# Mutating an antibody Fv against a Rhizobiaceae transcriptional regulator

The target was a transcriptional regulator protein from Rhizobiaceae, or possibly one domain of it. Its binding site combined a loop near the N-terminus with helices bearing acidic and hydrophobic patches.

Target sequence: MKTDTKRAIGRSPAVSILSDREIRCLQLVAEGMRSDEAANALVLSREEVNQALVSAQEKLEASNLMHAVSLAMLIGVIDHTDPHQPK

Starting Fv: VH: EVQLVESGGGLVKPGGSLRLSCAASGFTFSNKYMHWVRQTPEKRLEWVATITGRLGETYFPDSVKGRFTISRDNAKNSLYLQMNSLRAEDTAVYYCARLPRIIILLNSGSDGVWGQGTTVTVSS VL: DIVMTQTPLSLSVTPGQPASISCKSSQRLVYFSGKNLLNWYLQKPGQSPQLLIYYASNRLSGVPDRFSGSGSGTDFTLKISRVEAEDVGVYYCMQQVSDPYTFGGGTKVEIK

Predicted structure:
Amino acid sequence: MKTDTKRAIGRSPAVSILSDREIRCLQLVAEGMRSDEAANALVLSREEVNQALVSAQEKLEASNLMHAVSLAMLIGVIDHTDPHQPK
Amino acid sequence: EVQLVESGGGLVKPGGSLRLSCAASGFTFSNKYMHWVRQTPEKRLEWVATITGRLGETYFPDSVKGRFTISRDNAKNSLYLQMNSLRAEDTAVYYCARLPRIIILLNSGSDGVWGQGTTVTVSS
Amino acid sequence: DIVMTQTPLSLSVTPGQPASISCKSSQRLVYFSGKNLLNWYLQKPGQSPQLLIYYASNRLSGVPDRFSGSGSGTDFTLKISRVEAEDVGVYYCMQQVSDPYTFGGGTKVEIK
């Protein structure tokens, strides 16, 4: 049995959907940030960001992080906003 | 052809234990979320457990948390439910299932598939 | 927990006539981008449940077009435009937006 401690970090409404933290991490990576830059932007540790990105990859059944970003864009949870072209 | 085949059900006394198995075939098992759902004698459907793919994280409703364990063996395409401290209200048909995901439009075949079920009866 | 309430509890339908089943949730099922994480299943006699509708209104491949789902937020409807003998069974709605995943109590559809 996995402990509820891990769920507390990724406390999401349902096990199969992306949490707010996961969506925010994916969005910043889609905008070109490295995980340490995303950690600074979100006021999270590097470990928290890495955990969120691994969890997001699995929820999307992605082969790697860039595949996860692509899938998240396709289903509309994030967008591919160029950071130099605000919407 | 996607198939999920449950086994291991039976009659057990309250307080007892039972281990259910599910053999999966026809899809790539190792990276898929898998679920157990049970159907009570009153025909109510209740989610029982989820295990994620490669990370193997597990989730349970409060009604079974601490008593049930879900596990998988990706090399054998197998899913397990260990049930301990069984109670009369755990009597049900237990299904191994793939529940819909948020990206169902991008994947073929295995979303929404349930096995035929295995019956667990908890009775004195 | 999100309570899913189905009505009616049972329907007896003349073949070829329409049927309508309601599912109401105690909380909104809208997730991102307006998607409602509400599914419909049919359990035919002696069988396991089979998925019919996902995201409130999308038919799974192979499901006849006489089945249609609609609704948003907390109020959802499954309609069968012309009921056939093979449509008999128990219909369940299910939400996947919040743990624990919860199902409606079921609606039995019979041919009279």
């Amino acid at each position: 049995m996995k402990t509820d401690t891990k769920r507390a970090i990724g406390r999401s409404p349902a096990v199969s959907i992306l949490s707010d933290r996961e969506i925010r991490c994916l969005q910043l990576v889609a905008e070109g940030m490295r995980s340490d830059e995303a950690a600074n932007a979100l006021v999270l540790s590097r470990e928290e960001v890495n955990q969120a990105l691994v969890s997001a990859q699995e929820k999307l059944e992605a082969s790697n992080l860039m595949h996860a970003v692509s899938l998240a864009m396709l289903i509309g949870v994030i967008d591919h906003t160029d950071p130099h072209q605000p919407k | 052809e996607v198939q999920l085949v449950e086994s291991g059900g039976g009659l057990v006394k309250p307080g007892g234990s039972l281990r259910l198995s599910c053999a999966a075939s026809g899809f790539t098992f190792s990276n898929k979320y898998m679920h157990w759902v049970r159907q009570t004698p009153e025909k109510r459907l209740e989610w029982v457990a989820t295990i994620t793919g490669r990370l193997g994280e597990t989730y349970f409703p409060d009604s079974v948390k601490g008593r049930f364990t879900i596990s998988r063996d990706n090399a054998k395409n197998s899913l397990y439910l260990q049930m301990n401290s069984l109670r009369a209200e755990d009597t049900a048909v237990y299904y191994c299932a793939r529940l819909p995901r948020i990206i169902i439009l991008l994947n073929s075949g295995s979303d929404g598939v349930w096995g035929q079920g295995t019956t667990v009866t908890v009775s004195s | 927990d999100i309570v899913m309430t189905q009505t009616p509890l049972s329907l007896s339908v003349t073949p070829g006539q329409p049927a309508s089943i309601s599912c109401k949730s105690s909380q909104r099922l809208v997730y991102f981008s307006g998607k409602n994480l509400l599914n419909w299943y049919l359990q035919k006699p002696g069988q396991s449940p089979q998925l019919l509708i996902y995201y409130a209104s999308n038919r799974l491949s192979g499901v006849p077009d006489r089945f249609s789902g609609s609704g948003s937020g907390t109020d959802f409807t499954l309609k069968i435009s012309r009921v056939e003998a093979e449509d008999v069974g128990v219909y369940y709605c299910m939400q996947q937006v919040s743990d624990p995943y919860t199902f409606g109590g079921g609606t039995k559809v019979e041919i009279k």

All structures and changes in binding were computed, not measured. Binder residues carry HC (heavy chain) or LC (light chain), while unprefixed residues belong to the target. Numbering is sequential along each chain. Each candidate was compared with its parent sequence, the best design up to that point.

## HC K32Y + HC Y59E

Per the model, HC K32Y + HC Y59E probably impaired recognition of the target. HC Lys32 had rested against Glu61, and HC Tyr59 against Val15. The candidate could not be placed reliably, so the cause remained unclear, and the starting sequence was kept.

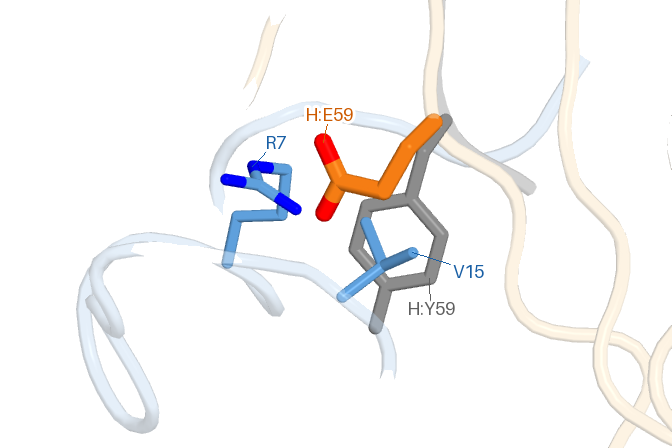
HC Y59E is overlaid on the parent's pose near Arg7 and Val15, with the old side chain gray, the new one orange and target residues blue. Throughout, dashed lines are the polar contacts of just the one model drawn; the description keeps to bonds found in a majority of the models.

## LC F32H

Computationally, the binder carrying LC F32H bound comparably to the parent sequence. The phenylalanine had lain against Ile75 and Val77, whereas histidine met Ile23 in a shifted pose. One hydrophobic partner may have compensated for the others. The mutation was not retained.

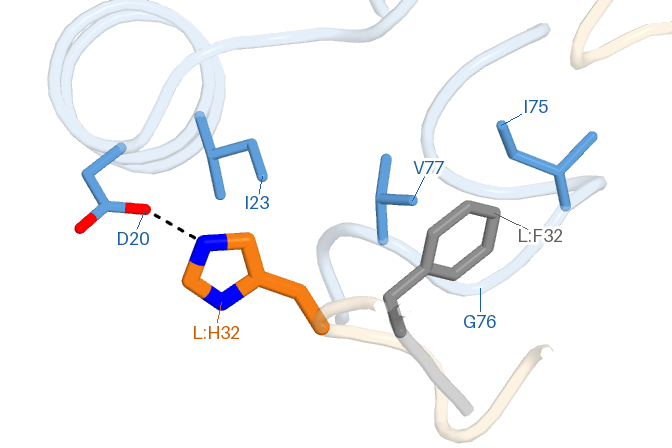
LC F32H is shown with Ile23, Ile75 and Val77.

## LC Y101V

With LC Y101V, the target was predicted to be held more tightly. Valine kept the contact with Ala14 but gave up tyrosine's hydrogen bond to Ser16. The pose shifted: HC Trp47 and HC Thr50 reached Ala14, and HC Tyr59 moved from Val15 to Pro13. The smaller side chain probably let the target's loop settle closer to the heavy chain. This candidate became the parent sequence.

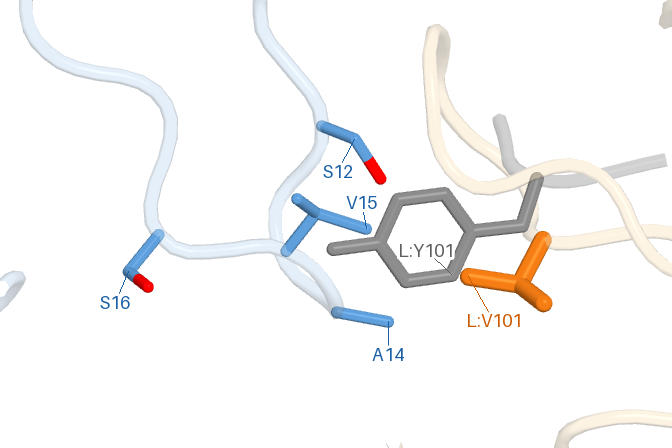
LC Y101V is shown with Ala14, Val15 and Ser16.

## LC F32K + LC L37M

LC F32K + LC L37M was expected to leave affinity essentially intact. Lysine exchanged the ring's contacts with Ile75 and Val77 for one with Ile23 and a salt bridge to Asp20. Methionine lost leucine's hold on Ile17. Gains and losses may have cancelled, and the parent sequence stayed.

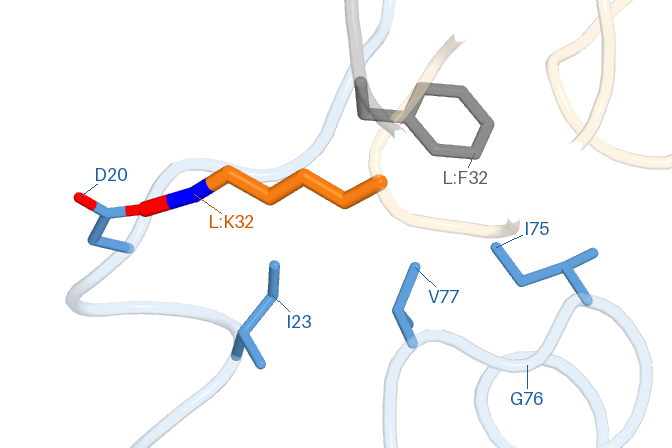
LC F32K is shown with Asp20, Ile23, Ile75 and Val77.

## HC L55T + HC I102R

For HC L55T + HC I102R, predicted binding worsened. Threonine preserved the contacts with Glu58 and added a hydrogen bond. HC Ile102, in CDR-H3, had nestled among Ser16, Ile17, Leu18 and Leu60, but arginine only grazed Ser16. Putting a charge at this largely nonpolar spot was the likelier cause, though it was not tested alone. Both mutations were dropped.

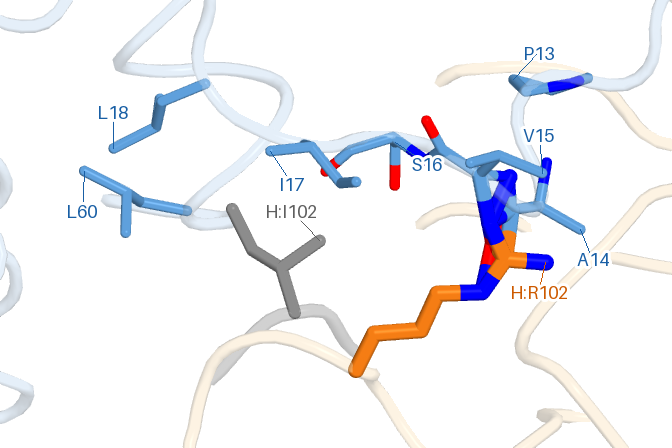
HC I102R is shown with Ser16, Ile17, Leu18 and Leu60.

## LC Y31W

Per the model, LC Y31W probably left recognition intact. Tyrosine had touched Ile17 and hydrogen-bonded to the Leu18 backbone. Tryptophan lost that bond but covered Ile17, Leu18, Ile75 and Val77, while HC Arg54 lost its bond to Ala62. Broader packing apparently balanced the missing bonds, and tyrosine was kept.

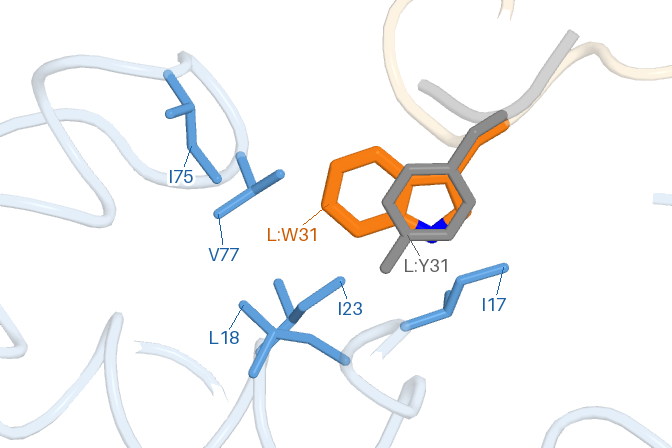
LC Y31W is shown with Ile17, Leu18, Ile75 and Val77.

## HC R54K + LC S33R

Computationally, the candidate with HC R54K + LC S33R bound about as well as the parent sequence. Lysine kept the main-chain hydrogen bond to Glu58 but lost arginine's bond to the Ala62 backbone, which thus seemed dispensable. LC residue 33 merely brushed Gly76 in both forms. Neither mutation was carried forward.

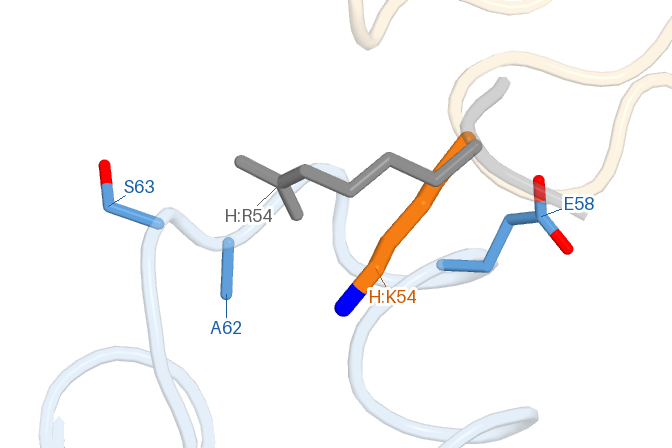
HC R54K is shown with Glu58, Ala62 and Ser63.

## HC R101S + LC F32Y

Adopting HC R101S + LC F32Y was predicted to tighten the hold on the target. Serine surrendered arginine's salt bridge to Glu61, but in the shifted pose HC Lys32 formed one instead, and HC Tyr33 reached Ala14 and Val15. LC Tyr32 kept Val77 and traded Ile75 for Ile23. The benefit may have come from this rearrangement, with neither mutation's share isolated. Both entered the parent sequence.

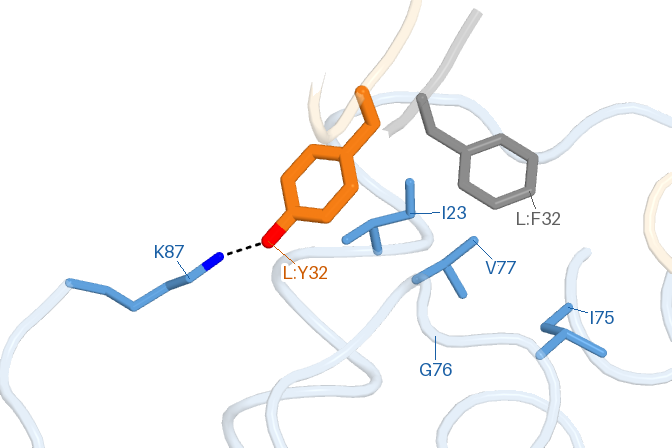
LC F32Y is shown with Ile23, Ile75 and Val77.

## HC S101P + LC S33Y

HC S101P + LC S33Y was expected to lower affinity. Proline, like serine, hardly met the target, while tyrosine turned a glancing contact with Gly76 into packing against Gly76 and Val77. Despite new backbone hydrogen bonds involving Glu61, the HC Lys32 salt bridge disappeared, as did contacts with Ala14. Proline's rigidity may have reshaped CDR-H3. The pair was discarded.

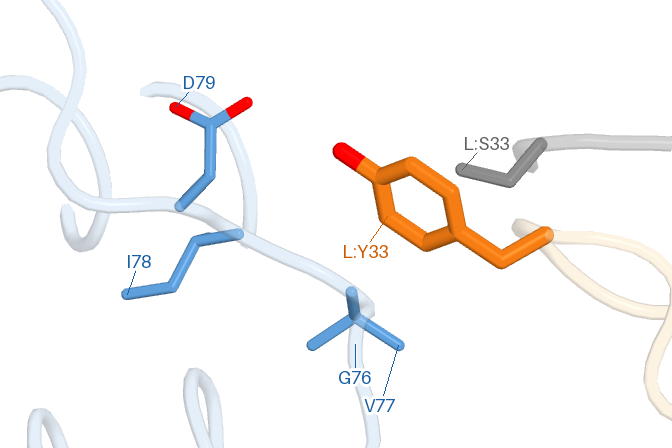
LC S33Y is shown with Gly76 and Val77.

## HC S101N + LC D99S

With HC S101N + LC D99S, modelled binding weakened. Asparagine gained a hydrogen bond to Glu61, but the pose moved and HC Lys32 again lost its salt bridge. LC Asp99 had hydrogen-bonded to Ser12 and the Ala14 backbone, whereas the shorter serine only skimmed Pro13 and Ala14. Either loss could have mattered, and the parent sequence stood.

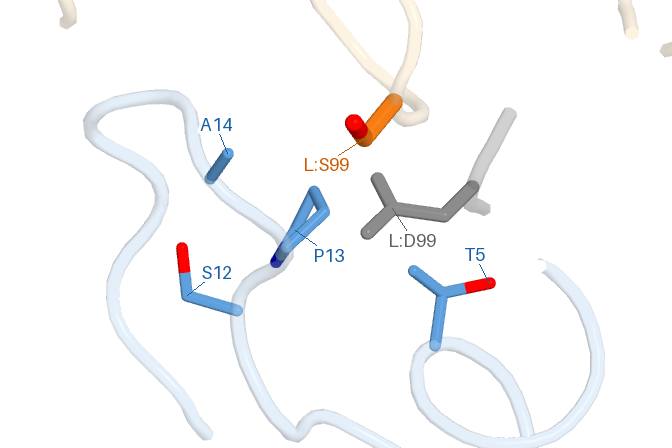
LC D99S is shown with Ser12, Pro13 and Ala14.

## HC Y33H + LC S98K

The model suggested that HC Y33H + LC S98K probably preserved recognition. HC Tyr33 had spanned Ala14 through Ser16, Glu58 and Lys59. In a shifted pose, histidine touched Pro13 and hydrogen-bonded with Glu58 and Glu61, seemingly an even exchange. LC residue 98 remained peripheral as lysine. The pair was not kept.

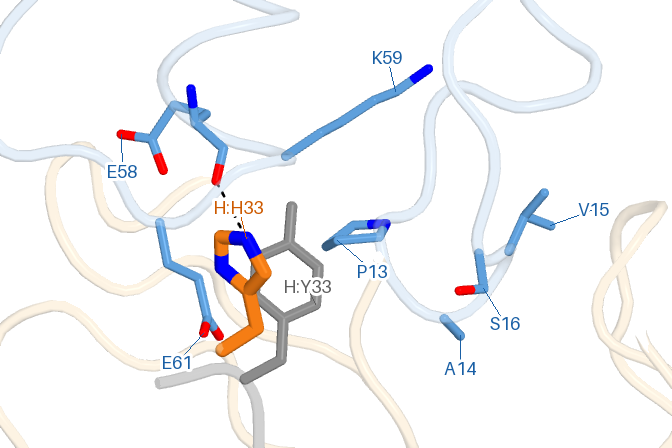
HC Y33H is shown with Pro13, Glu58, Lys59 and Glu61.

## HC G53H + HC N107R

Computationally, the binder carrying HC G53H + HC N107R bound more favorably than the parent sequence. Where glycine had scarcely reached Glu58, histidine leaned on it and hydrogen-bonded to its backbone. Arginine replaced an asparagine with no stable contact, forming a salt bridge with Glu61 and a hydrogen bond to its backbone. Either could have helped by engaging the acidic patch, although the pose also changed. Both were carried forward.

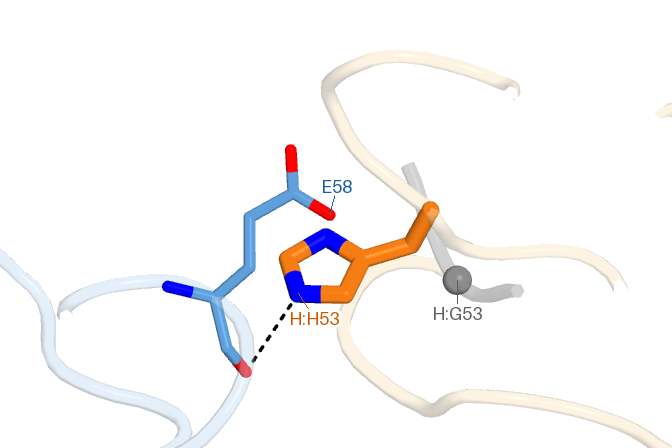
HC G53H is shown with Glu58.

## HC L106F + LC Y31R

With HC L106F + LC Y31R, the target was predicted to be held more weakly. Phenylalanine met Leu74 and Ile75 just as leucine had. Arginine lost tyrosine's contacts with Ile17, Val77 and the Leu18 backbone. Since tryptophan had been tolerated there, losing the aromatic ring was the more plausible cause. The parent sequence was unchanged.

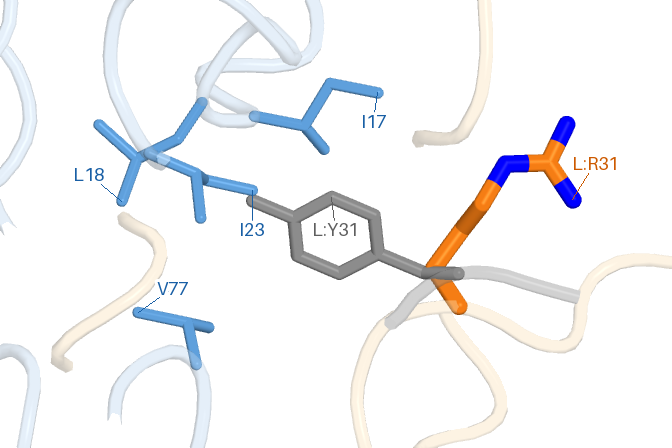
LC Y31R is shown with Ile17, Leu18 and Val77.

## HC Y33I + HC H53G + HC L105T + LC S98D

HC Y33I + HC H53G + HC L105T + LC S98D was expected to raise affinity. As the pose shifted, isoleucine kept Lys59 but exchanged Val15, Ser16 and Glu58 for Pro13 and Glu61. The restored glycine relinquished histidine's grip on Glu58, and threonine brushed Ile75 where leucine had made no lasting contact. Aspartate replaced serine's hydrogen bond to Ser12 with a salt bridge to Arg11, while HC His35 and HC Trp47 closed on Ala14. A better fit to the target's loop may explain the gain, but no single mutation could be credited. The set joined the parent sequence.

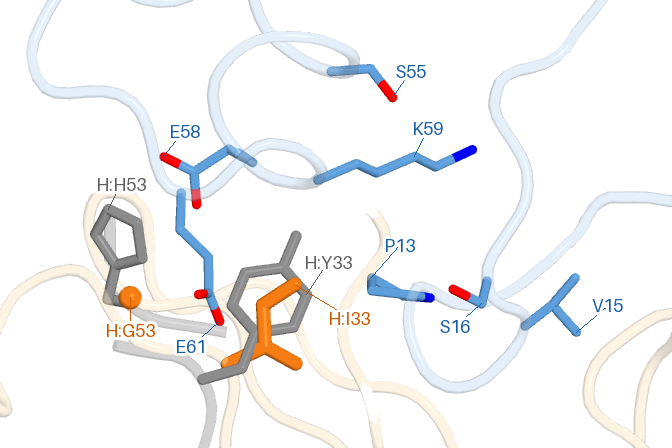
HC Y33I and HC H53G are shown with Pro13, Glu58, Lys59 and Glu61.

## HC T50I + HC Y59V

For HC T50I + HC Y59V, predicted binding worsened sharply. HC Thr50 had touched Pro13, and HC Tyr59 had covered Lys6, Ser12 and Pro13. Both replacements met Val15 instead, and in the altered pose HC Ile33 lost Pro13 and its hydrogen bond to Glu61. The pair probably dismantled the packing around Pro13, and it was rejected.

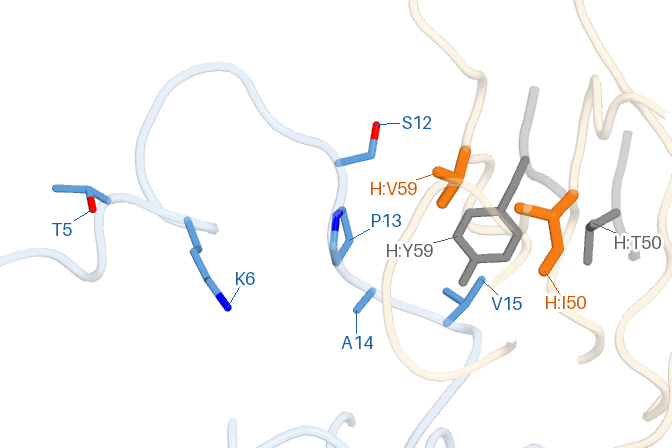
HC T50I and HC Y59V are shown with Lys6, Ser12, Pro13 and Val15.

## The resulting Fv

The best design carried HC Y33I + HC R101S + HC L105T + HC N107R + LC F32Y + LC S98D + LC Y101V. Its predicted binding was far better than the start's, and its interface was modelled with confidence.

Final Fv: VH: EVQLVESGGGLVKPGGSLRLSCAASGFTFSNKIMHWVRQTPEKRLEWVATITGRLGETYFPDSVKGRFTISRDNAKNSLYLQMNSLRAEDTAVYYCARLPSIIITLRSGSDGVWGQGTTVTVSS VL: DIVMTQTPLSLSVTPGQPASISCKSSQRLVYYSGKNLLNWYLQKPGQSPQLLIYYASNRLSGVPDRFSGSGSGTDFTLKISRVEAEDVGVYYCMQQVDDPVTFGGGTKVEIK

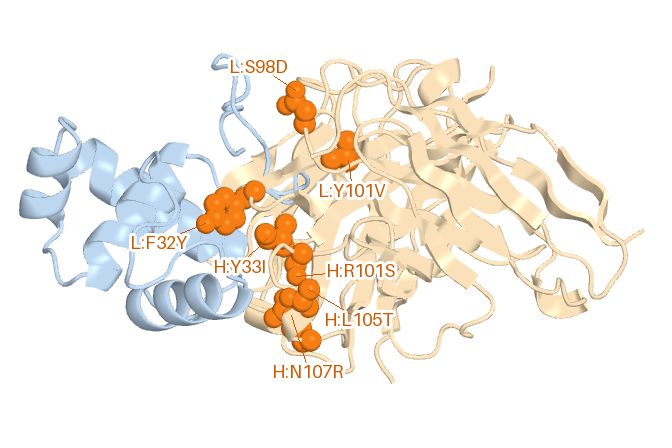
The final complex shows the target in pale blue, the binder in pale orange and side chains differing from the start as orange spheres.

## What the target wants from a binder

On the hydrophobic surface, the predictions favored nonpolar side chains: HC Ile102 against Ile17, Leu18 and Leu60, HC Ile103 and HC Leu106 against Ile75, and an aromatic ring at LC 31. LC 32 appeared more tolerant.

At the acidic patch, they favored CDR-H2 hydrogen bonds to Glu58 and positive partners, namely HC Arg54 for Glu58 and HC Arg98 for Glu61. Along the N-terminal loop, they favored compact valine at LC 101, tyrosine at HC 59, and aspartates at LC 98 and LC 99 facing Arg11 and Ser12.

The predictions argued against arginine at HC 102 or LC 31, and against replacing HC Tyr59, HC Ser101 or LC Asp99, although each warning came from paired mutations.